Student: The target is urea amidohydrolase from the Brucella/Ochrobactrum group, possibly just one domain of it: MEVLMHLTGYGENFIRSDRSTRLFRGNQLLAAGSEDNYITVDLSEAGCYDAAVYLRFLFGAGISLNTLRGTSSQNWIPILNFRAGEQWNGYSALPFGKAIGFYDVQAGHIFHAAISLGDVHIRGVHGGKLGQNWQDRINLTRVLPYSSRNPDGSFNYDRRKIYVYISKL

The starting design is a 76-residue minibinder: SAYTFVQIGERFAAQEDDYEQVENAYYLLEYVLKHLRGKLTAAQQREAQAIKDRADRHLERLEADDGDDDRPRRRR

Predicted complex (target, then binder):
Amino acid sequence: MEVLMHLTGYGENFIRSDRSTRLFRGNQLLAAGSEDNYITVDLSEAGCYDAAVYLRFLFGAGISLNTLRGTSSQNWIPILNFRAGEQWNGYSALPFGKAIGFYDVQAGHIFHAAISLGDVHIRGVHGGKLGQNWQDRINLTRVLPYSSRNPDGSFNYDRRKIYVYISKL
Amino acid sequence: SAYTFVQIGERFAAQEDDYEQVENAYYLLEYVLKHLRGKLTAAQQREAQAIKDRADRHLERLEADDGDDDRPRRRR
Repeated sequence: MEVLMHLTGYGENFIRSDRSTRLFRGNQLLAAGSEDNYITVDLSEAGCYDAAVYLRFLFGAGISLNTLRGTSSQNWIPILNFRAGEQWNGYSALPFGKAIGFYDVQAGHIFHAAISLGDVHIRGVHGGKLGQNWQDRINLTRVLPYSSRNPDGSFNYDRRKIYVYISKL
Repeated sequence: SAYTFVQIGERFAAQEDDYEQVENAYYLLEYVLKHLRGKLTAAQQREAQAIKDRADRHLERLEADDGDDDRPRRRR
């Protein structure tokens, strides 16, 4: 039993399109200016990892179509490989269009992924204050204020100690 | 608006040490100039073309420094 990425017919058309068209669609989705540009148009019932990876694919990340179609949900976590990426310091601008991962130190695993809008903003789904609905433009410094940062670079969040990573993917 | 995507292209191009992001500036502005040209003023079209050309030249420099001759050629 595996939750597969639920590409709609609309999403299927984009993954088959040329590089420039895919890139333009990715930017429409990140702008989220109308309901036609919400992630649910391209991905029905997608989890947070599916949404982040779809955007990475549209932006030219090295993900094959077979991998994109054959992987879903938590199975994306090893591929996103957040722990090998740069750790966010709490104030530097996040690189536009990159996947952002949230690691629970005590649980010892990634629990959410979102996509960077540049500066300190993110967009995502199903992550509560870290991005619940695609149309929400989340200011990450308001959710993880610098005052909640510990000396080891972690943040106190929702009774968790977390690290924030930028995926190299 | 179409000009918003020109501004996004500049944002991509400004990440000069990230080949993927500079490449994304090139391809985004290619789309804009091909499909959205009529929604830009002449000045905005010139701005988009300049960013695209700058990104293209920068990618060539990055490719020469890396020694990677096997990458697909971008269109003129």

Where do they meet?

Tutor: The binder's first two helices and their connecting loop face the target's helical stretch from Arg19 to Ala31, along with target residues around Arg56, Phe59, Phe96 and Lys98. All structures and binding effects here are computed predictions, not measurements. Each variant is compared with the baseline, the best design up to that point.

Student: Binder Glu30, in the second helix, hydrogen-bonds to target Ser20. What does tyrosine in place of Glu30 do?

Tutor: Predicted binding is stronger, and Tyr30 joins the baseline. The tyrosine only grazes target Ser20, so the hydrogen bond seems dispensable, but the contacts don't explain the gain.

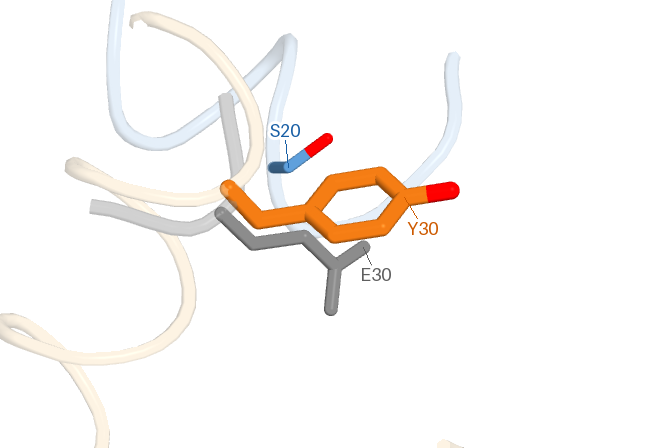
Tyrosine in place of binder Glu30 near target Ser20, with the old side chain gray, the new one orange and target residues blue. Here and below, any dashes link polar atoms that lie close in one sampled model; the description keeps to bonds found in a majority of the models.

Student: In the first helix, binder Phe5 rests against target Phe24, Asn27 and Gln28. What about tyrosine in place of Phe5?

Tutor: Predicted affinity is essentially unchanged, so Phe5 stays. The ring still meets target Phe24 and Asn27, though no longer Gln28. The added hydroxyl apparently contributes little.

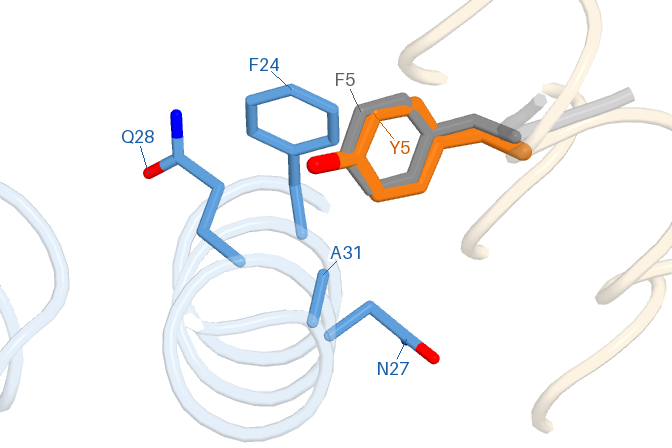
Tyrosine in place of binder Phe5, with target Phe24, Asn27, Gln28 and Ala31.

Student: Binder Tyr27, in the second helix, lies against target Arg19 and Ser20. And with aspartate in place of Tyr27?

Tutor: That is a large predicted loss, and the binder's placement becomes uncertain. Aspartate might seem a natural partner for arginine, but it probably cannot replace the broad surface of the ring.

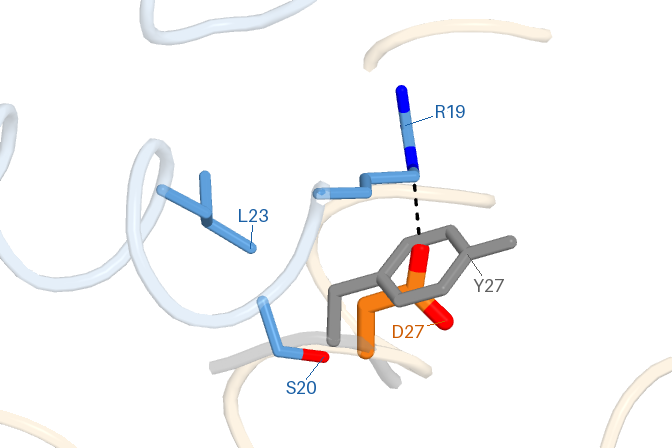
Aspartate in place of binder Tyr27, with target Arg19, Ser20 and Leu23.

Student: Binder Glu20, early in the second helix, forms salt bridges with target Arg56 and Lys98. How does tryptophan in place of Glu20 fare?

Tutor: The modelled interaction gets weaker. Both bridges disappear, and the tryptophan merely brushes target Arg19. Bulk seems a poor substitute for negative charge beside these basic residues.

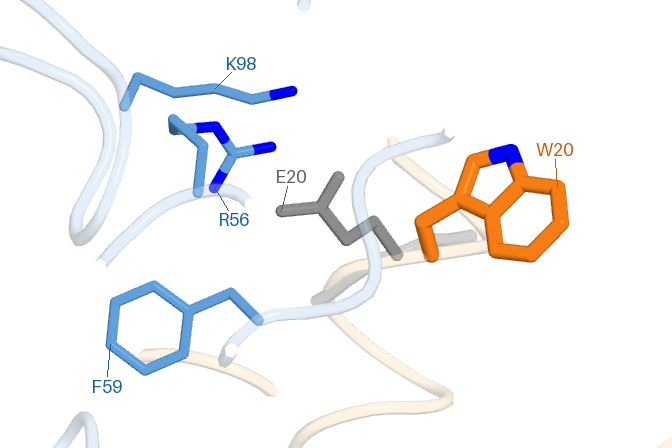
Tryptophan in place of binder Glu20, with target Arg56, Phe59 and Lys98.

Student: Back at the ring lying against target Arg19 and Ser20, what about glutamate in place of binder Tyr27?

Tutor: Predicted binding is weaker, though the drop is smaller than with aspartate. Again there is no reliable pose. The longer chain may recover a little packing, but neither acid appears to do the ring's job.

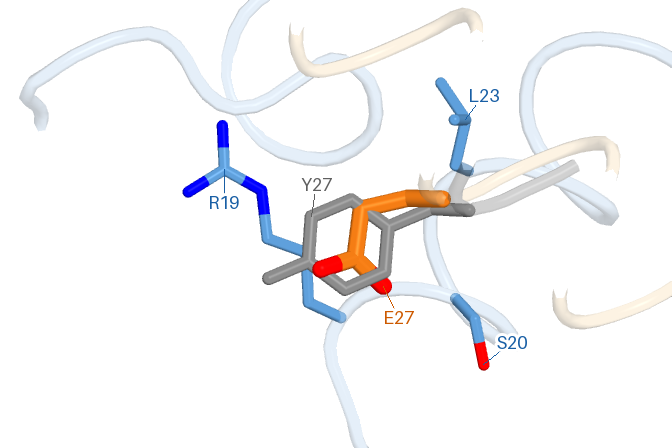
Glutamate in place of binder Tyr27, with target Arg19, Ser20 and Leu23.

Student: Further along that helix, binder Leu36 touches target Phe24. What happens with glutamate in place of Leu36?

Tutor: Predicted affinity decreases. The glutamate still reaches target Phe24, but it likely pays for bringing a charge next to a nonpolar ring, where leucine is a better match.

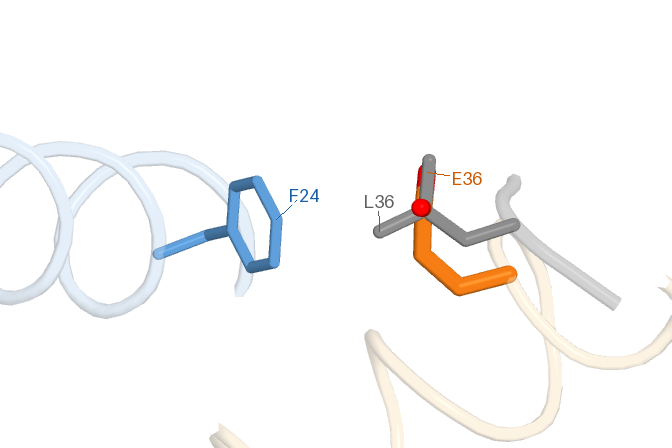
Glutamate in place of binder Leu36, with target Phe24.

Student: Binder Tyr31, also in the second helix, covers target Ser20, Thr21 and Phe24. How about methionine in place of Tyr31?

Tutor: It is predicted to be harmful, and the complex has no dependable arrangement. With that caveat, a flexible nonpolar chain may cover this patch less well than a flat ring.

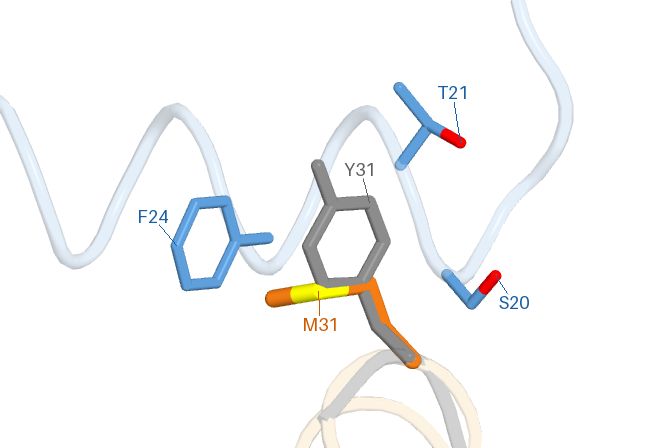
Methionine in place of binder Tyr31, laid onto the earlier design's pose, with target Ser20, Thr21 and Phe24.

Student: Returning to the salt bridges with target Arg56 and Lys98, what does aspartate in place of binder Glu20 give?

Tutor: It gives a predicted loss, with the binding pose in doubt. The charge is the same but the side chain is one carbon shorter, which suggests that reach matters too.

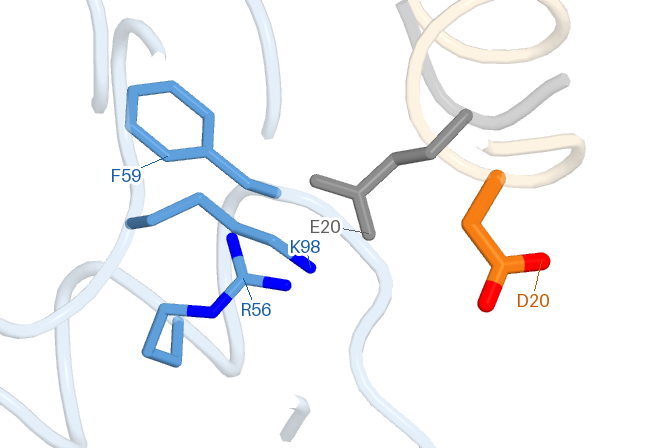
Aspartate in place of binder Glu20, with target Arg56, Phe59 and Lys98.

Student: Binder Leu28, in the second helix, nestles against target Leu23, Phe24 and Asn27. What about glycine in place of Leu28?

Tutor: It is predicted to be harmless, but no improvement, so Leu28 stays. Glycine hardly reaches target Leu23. New contacts, binder Ile8 with target Asn27 and binder Gln15 with target Pro95, may compensate, although others are lost.

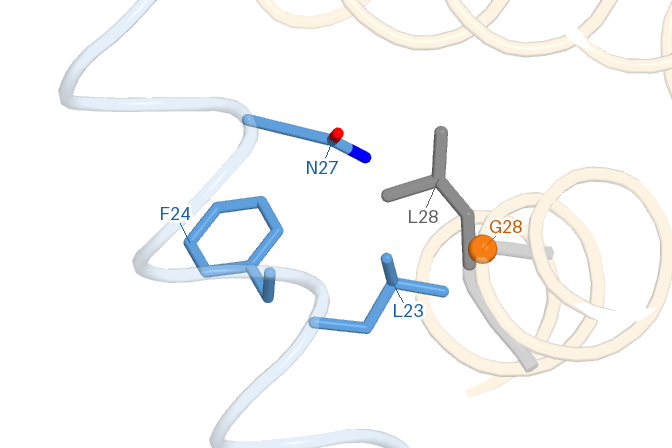
Glycine in place of binder Leu28, with target Leu23, Phe24 and Asn27.

Student: Binder Gln21, in the same helix, hydrogen-bonds to the backbone of target Phe96. And histidine in place of Gln21?

Tutor: The modelled interaction is about as strong as before, and Gln21 is kept. Histidine makes only glancing contact with target Phe96, so that hydrogen bond appears not to be essential.

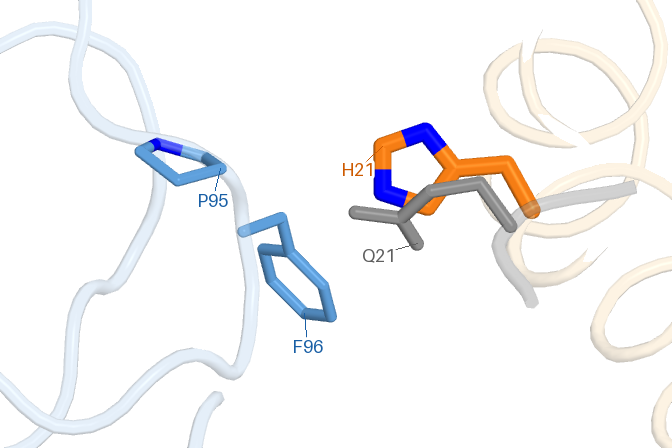
Histidine in place of binder Gln21, with target Pro95 and Phe96.

Student: What about lysine in place of binder Glu20, the partner of target Arg56 and Lys98?

Tutor: Predicted binding is much weaker, and no trustworthy pose emerges. Lysine presumably both forfeits the bridges and repels those target residues. That fits charge reversal faring worse than either tryptophan or aspartate.

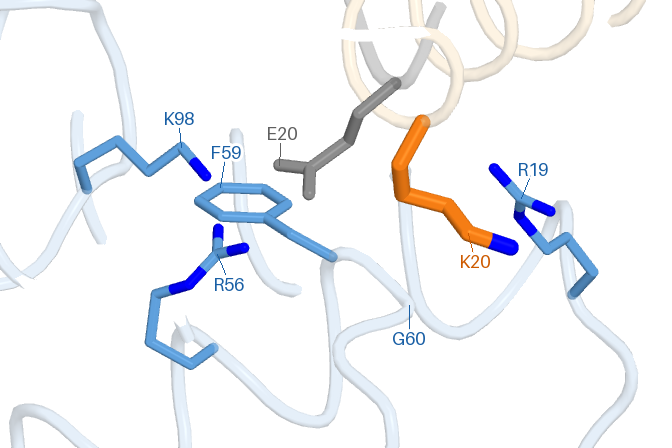
Lysine in place of binder Glu20, with target Arg19, Arg56, Phe59, Gly60 and Lys98.

Student: In the baseline, binder Ile8 in the first helix just skims target Asn27. What does phenylalanine in place of Ile8 do?

Tutor: Predicted affinity increases greatly, and the baseline now carries Phe8 alongside Tyr30. The ring settles against target Asn27, Leu30, Ala31 and Phe96, probably filling a largely nonpolar space that isoleucine leaves open. Binder Gln15 also gains contact with target Pro95 and a hydrogen bond to the Phe96 backbone. The gain comes despite some lost contacts, including binder Glu20's bridge to target Lys98.

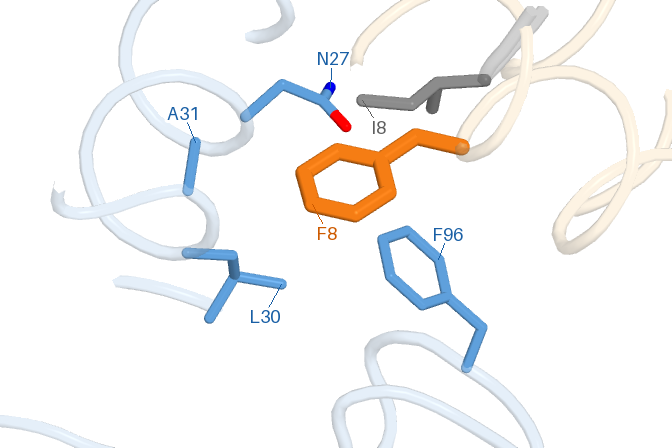
Phenylalanine in place of binder Ile8, with target Asn27, Leu30, Ala31 and Phe96.

Student: One helical turn earlier, binder Thr4 has only a faint contact with target Ala31. How does tyrosine in place of Thr4 fare?

Tutor: The modelled interaction gets weaker. Tyrosine does lie against target Ala31, but binder Phe8 loses touch with target Leu30. The added ring may disturb its neighbour's fit, so more contact at one position need not help overall.

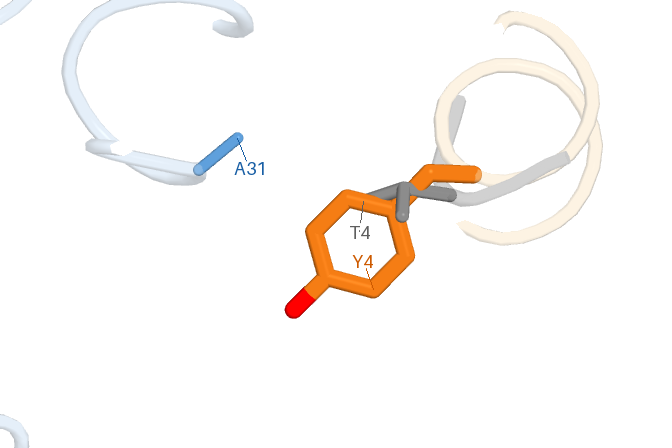
Tyrosine in place of binder Thr4, with target Ala31.

Student: Binder Gln21 now leans on target Lys98 as well as bonding to the Phe96 backbone. What about asparagine in place of Gln21?

Tutor: There is no clear predicted change, so the baseline stands. The shorter amide keeps the hydrogen bond but leaves target Lys98, which regains its bridge with binder Glu20. Taken with histidine, this suggests a position tolerant of different polar side chains.

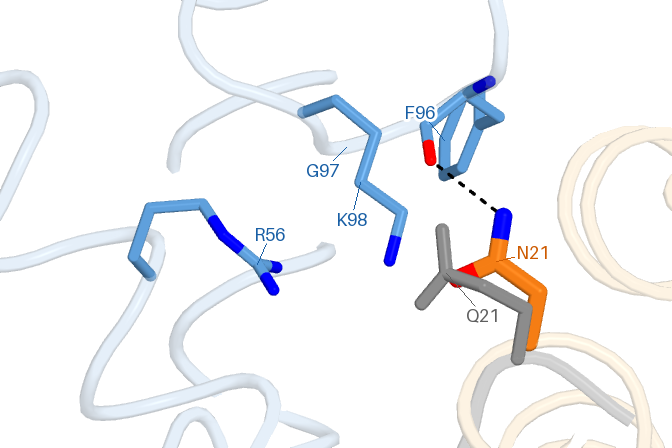
Asparagine in place of binder Gln21, with target Arg56, Phe96, Gly97 and Lys98.

Student: Binder Asp18, in the loop between the helices, forms a salt bridge with target Lys98. And asparagine in place of Asp18?

Tutor: Predicted affinity decreases sharply. Asparagine holds no lasting contact with the target, and binder Gln21 also lets go of target Lys98. Since the two side chains are nearly the same shape, the missing charge is the likely cause.

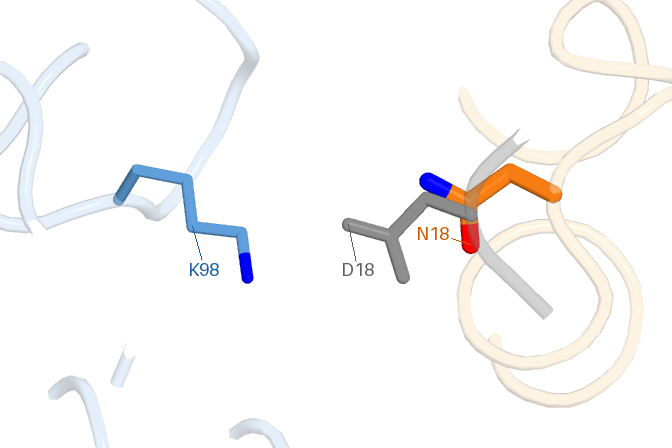
Asparagine in place of binder Asp18, with target Lys98.

Student: Binder Phe12, in the first helix, sits among target Leu23, Phe59 and Phe96. What happens with tyrosine in place of Phe12?

Tutor: The result is a large predicted loss. Tyrosine keeps target Phe96 and gains a hydrogen bond to target Asn27, but leaves Leu23 and Phe59. The hydroxyl probably suits this nonpolar pocket poorly and shifts the ring, whereas the same edit is tolerated at binder position 5.

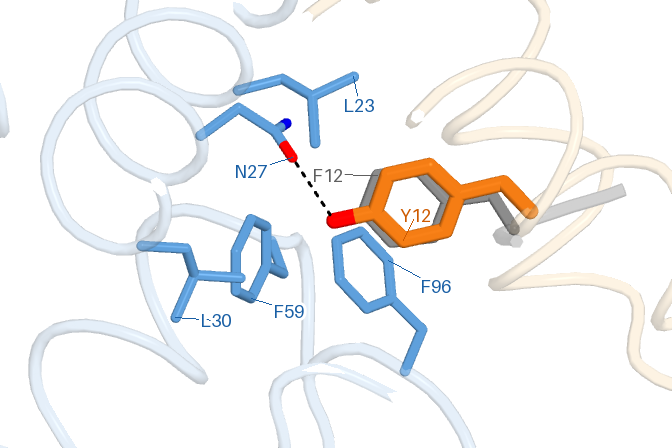
Tyrosine in place of binder Phe12, with target Leu23, Asn27, Leu30, Phe59 and Phe96.

Student: Binder Phe8 contacts target Asn27, Leu30, Ala31 and Phe96. What about arginine in place of Phe8?

Tutor: It is predicted to be very harmful. Arginine hydrogen-bonds to target Asn27 and still touches Phe96, but gives up Leu30 and Ala31. Binder Arg11 also loses its hold on target Phe96 and the Leu117 backbone. Together with isoleucine, this suggests the spot needs a side chain that is both large and nonpolar.

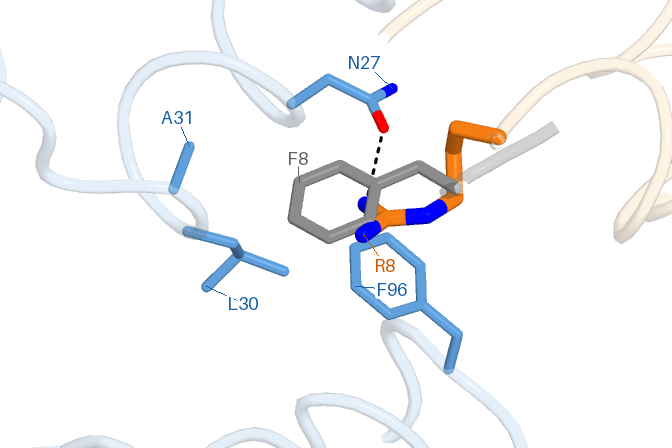
Arginine in place of binder Phe8, with target Asn27, Leu30, Ala31 and Phe96.

Student: Which design is best overall?

Tutor: The one with tyrosine in place of Glu30 and phenylalanine in place of Ile8. Its predicted binding is much stronger than the starting design's, and its interface is modelled with confidence. Its sequence is: SAYTFVQFGERFAAQEDDYEQVENAYYLLYYVLKHLRGKLTAAQQREAQAIKDRADRHLERLEADDGDDDRPRRRR

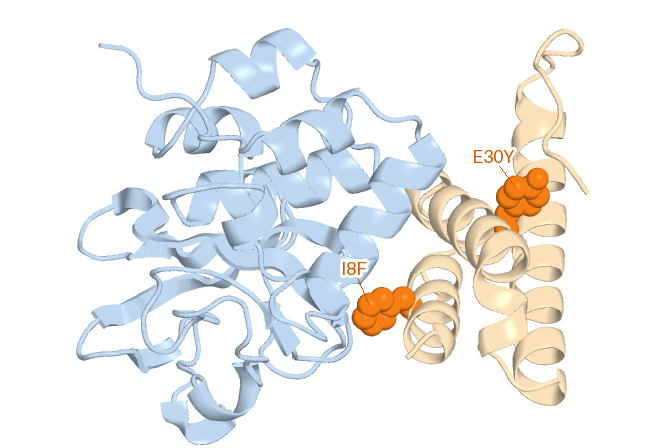
The whole final complex, with the target pale blue, the binder pale orange and the side chains that differ from the start as orange spheres.

Student: So what does this target want from a binder?

Tutor: The predictions favor phenylalanines at binder positions 8 and 12, covering the nonpolar surface around target Phe96, Leu23, Leu30 and Phe59. They also favor acids facing the target's basic patch: aspartate at binder position 18 for Lys98, and the longer glutamate at 20 for Arg56.

Along the target's helix, they favor tyrosines at binder positions 27 and 31, against target Arg19 and Phe24 respectively, and leucine at 36. Tyrosine is preferred to glutamate at 30, for unclear reasons. Binder positions 5, 21 and 28 look more forgiving, at least of the edits tried.

They argue against removing either acid's charge, shortening or reversing the one at 20, placing acids at 27 or 36, methionine at 31 and tyrosine at 4. They also strongly disfavor trading the nonpolar fit at 8 or 12 for a hydrogen bond to target Asn27.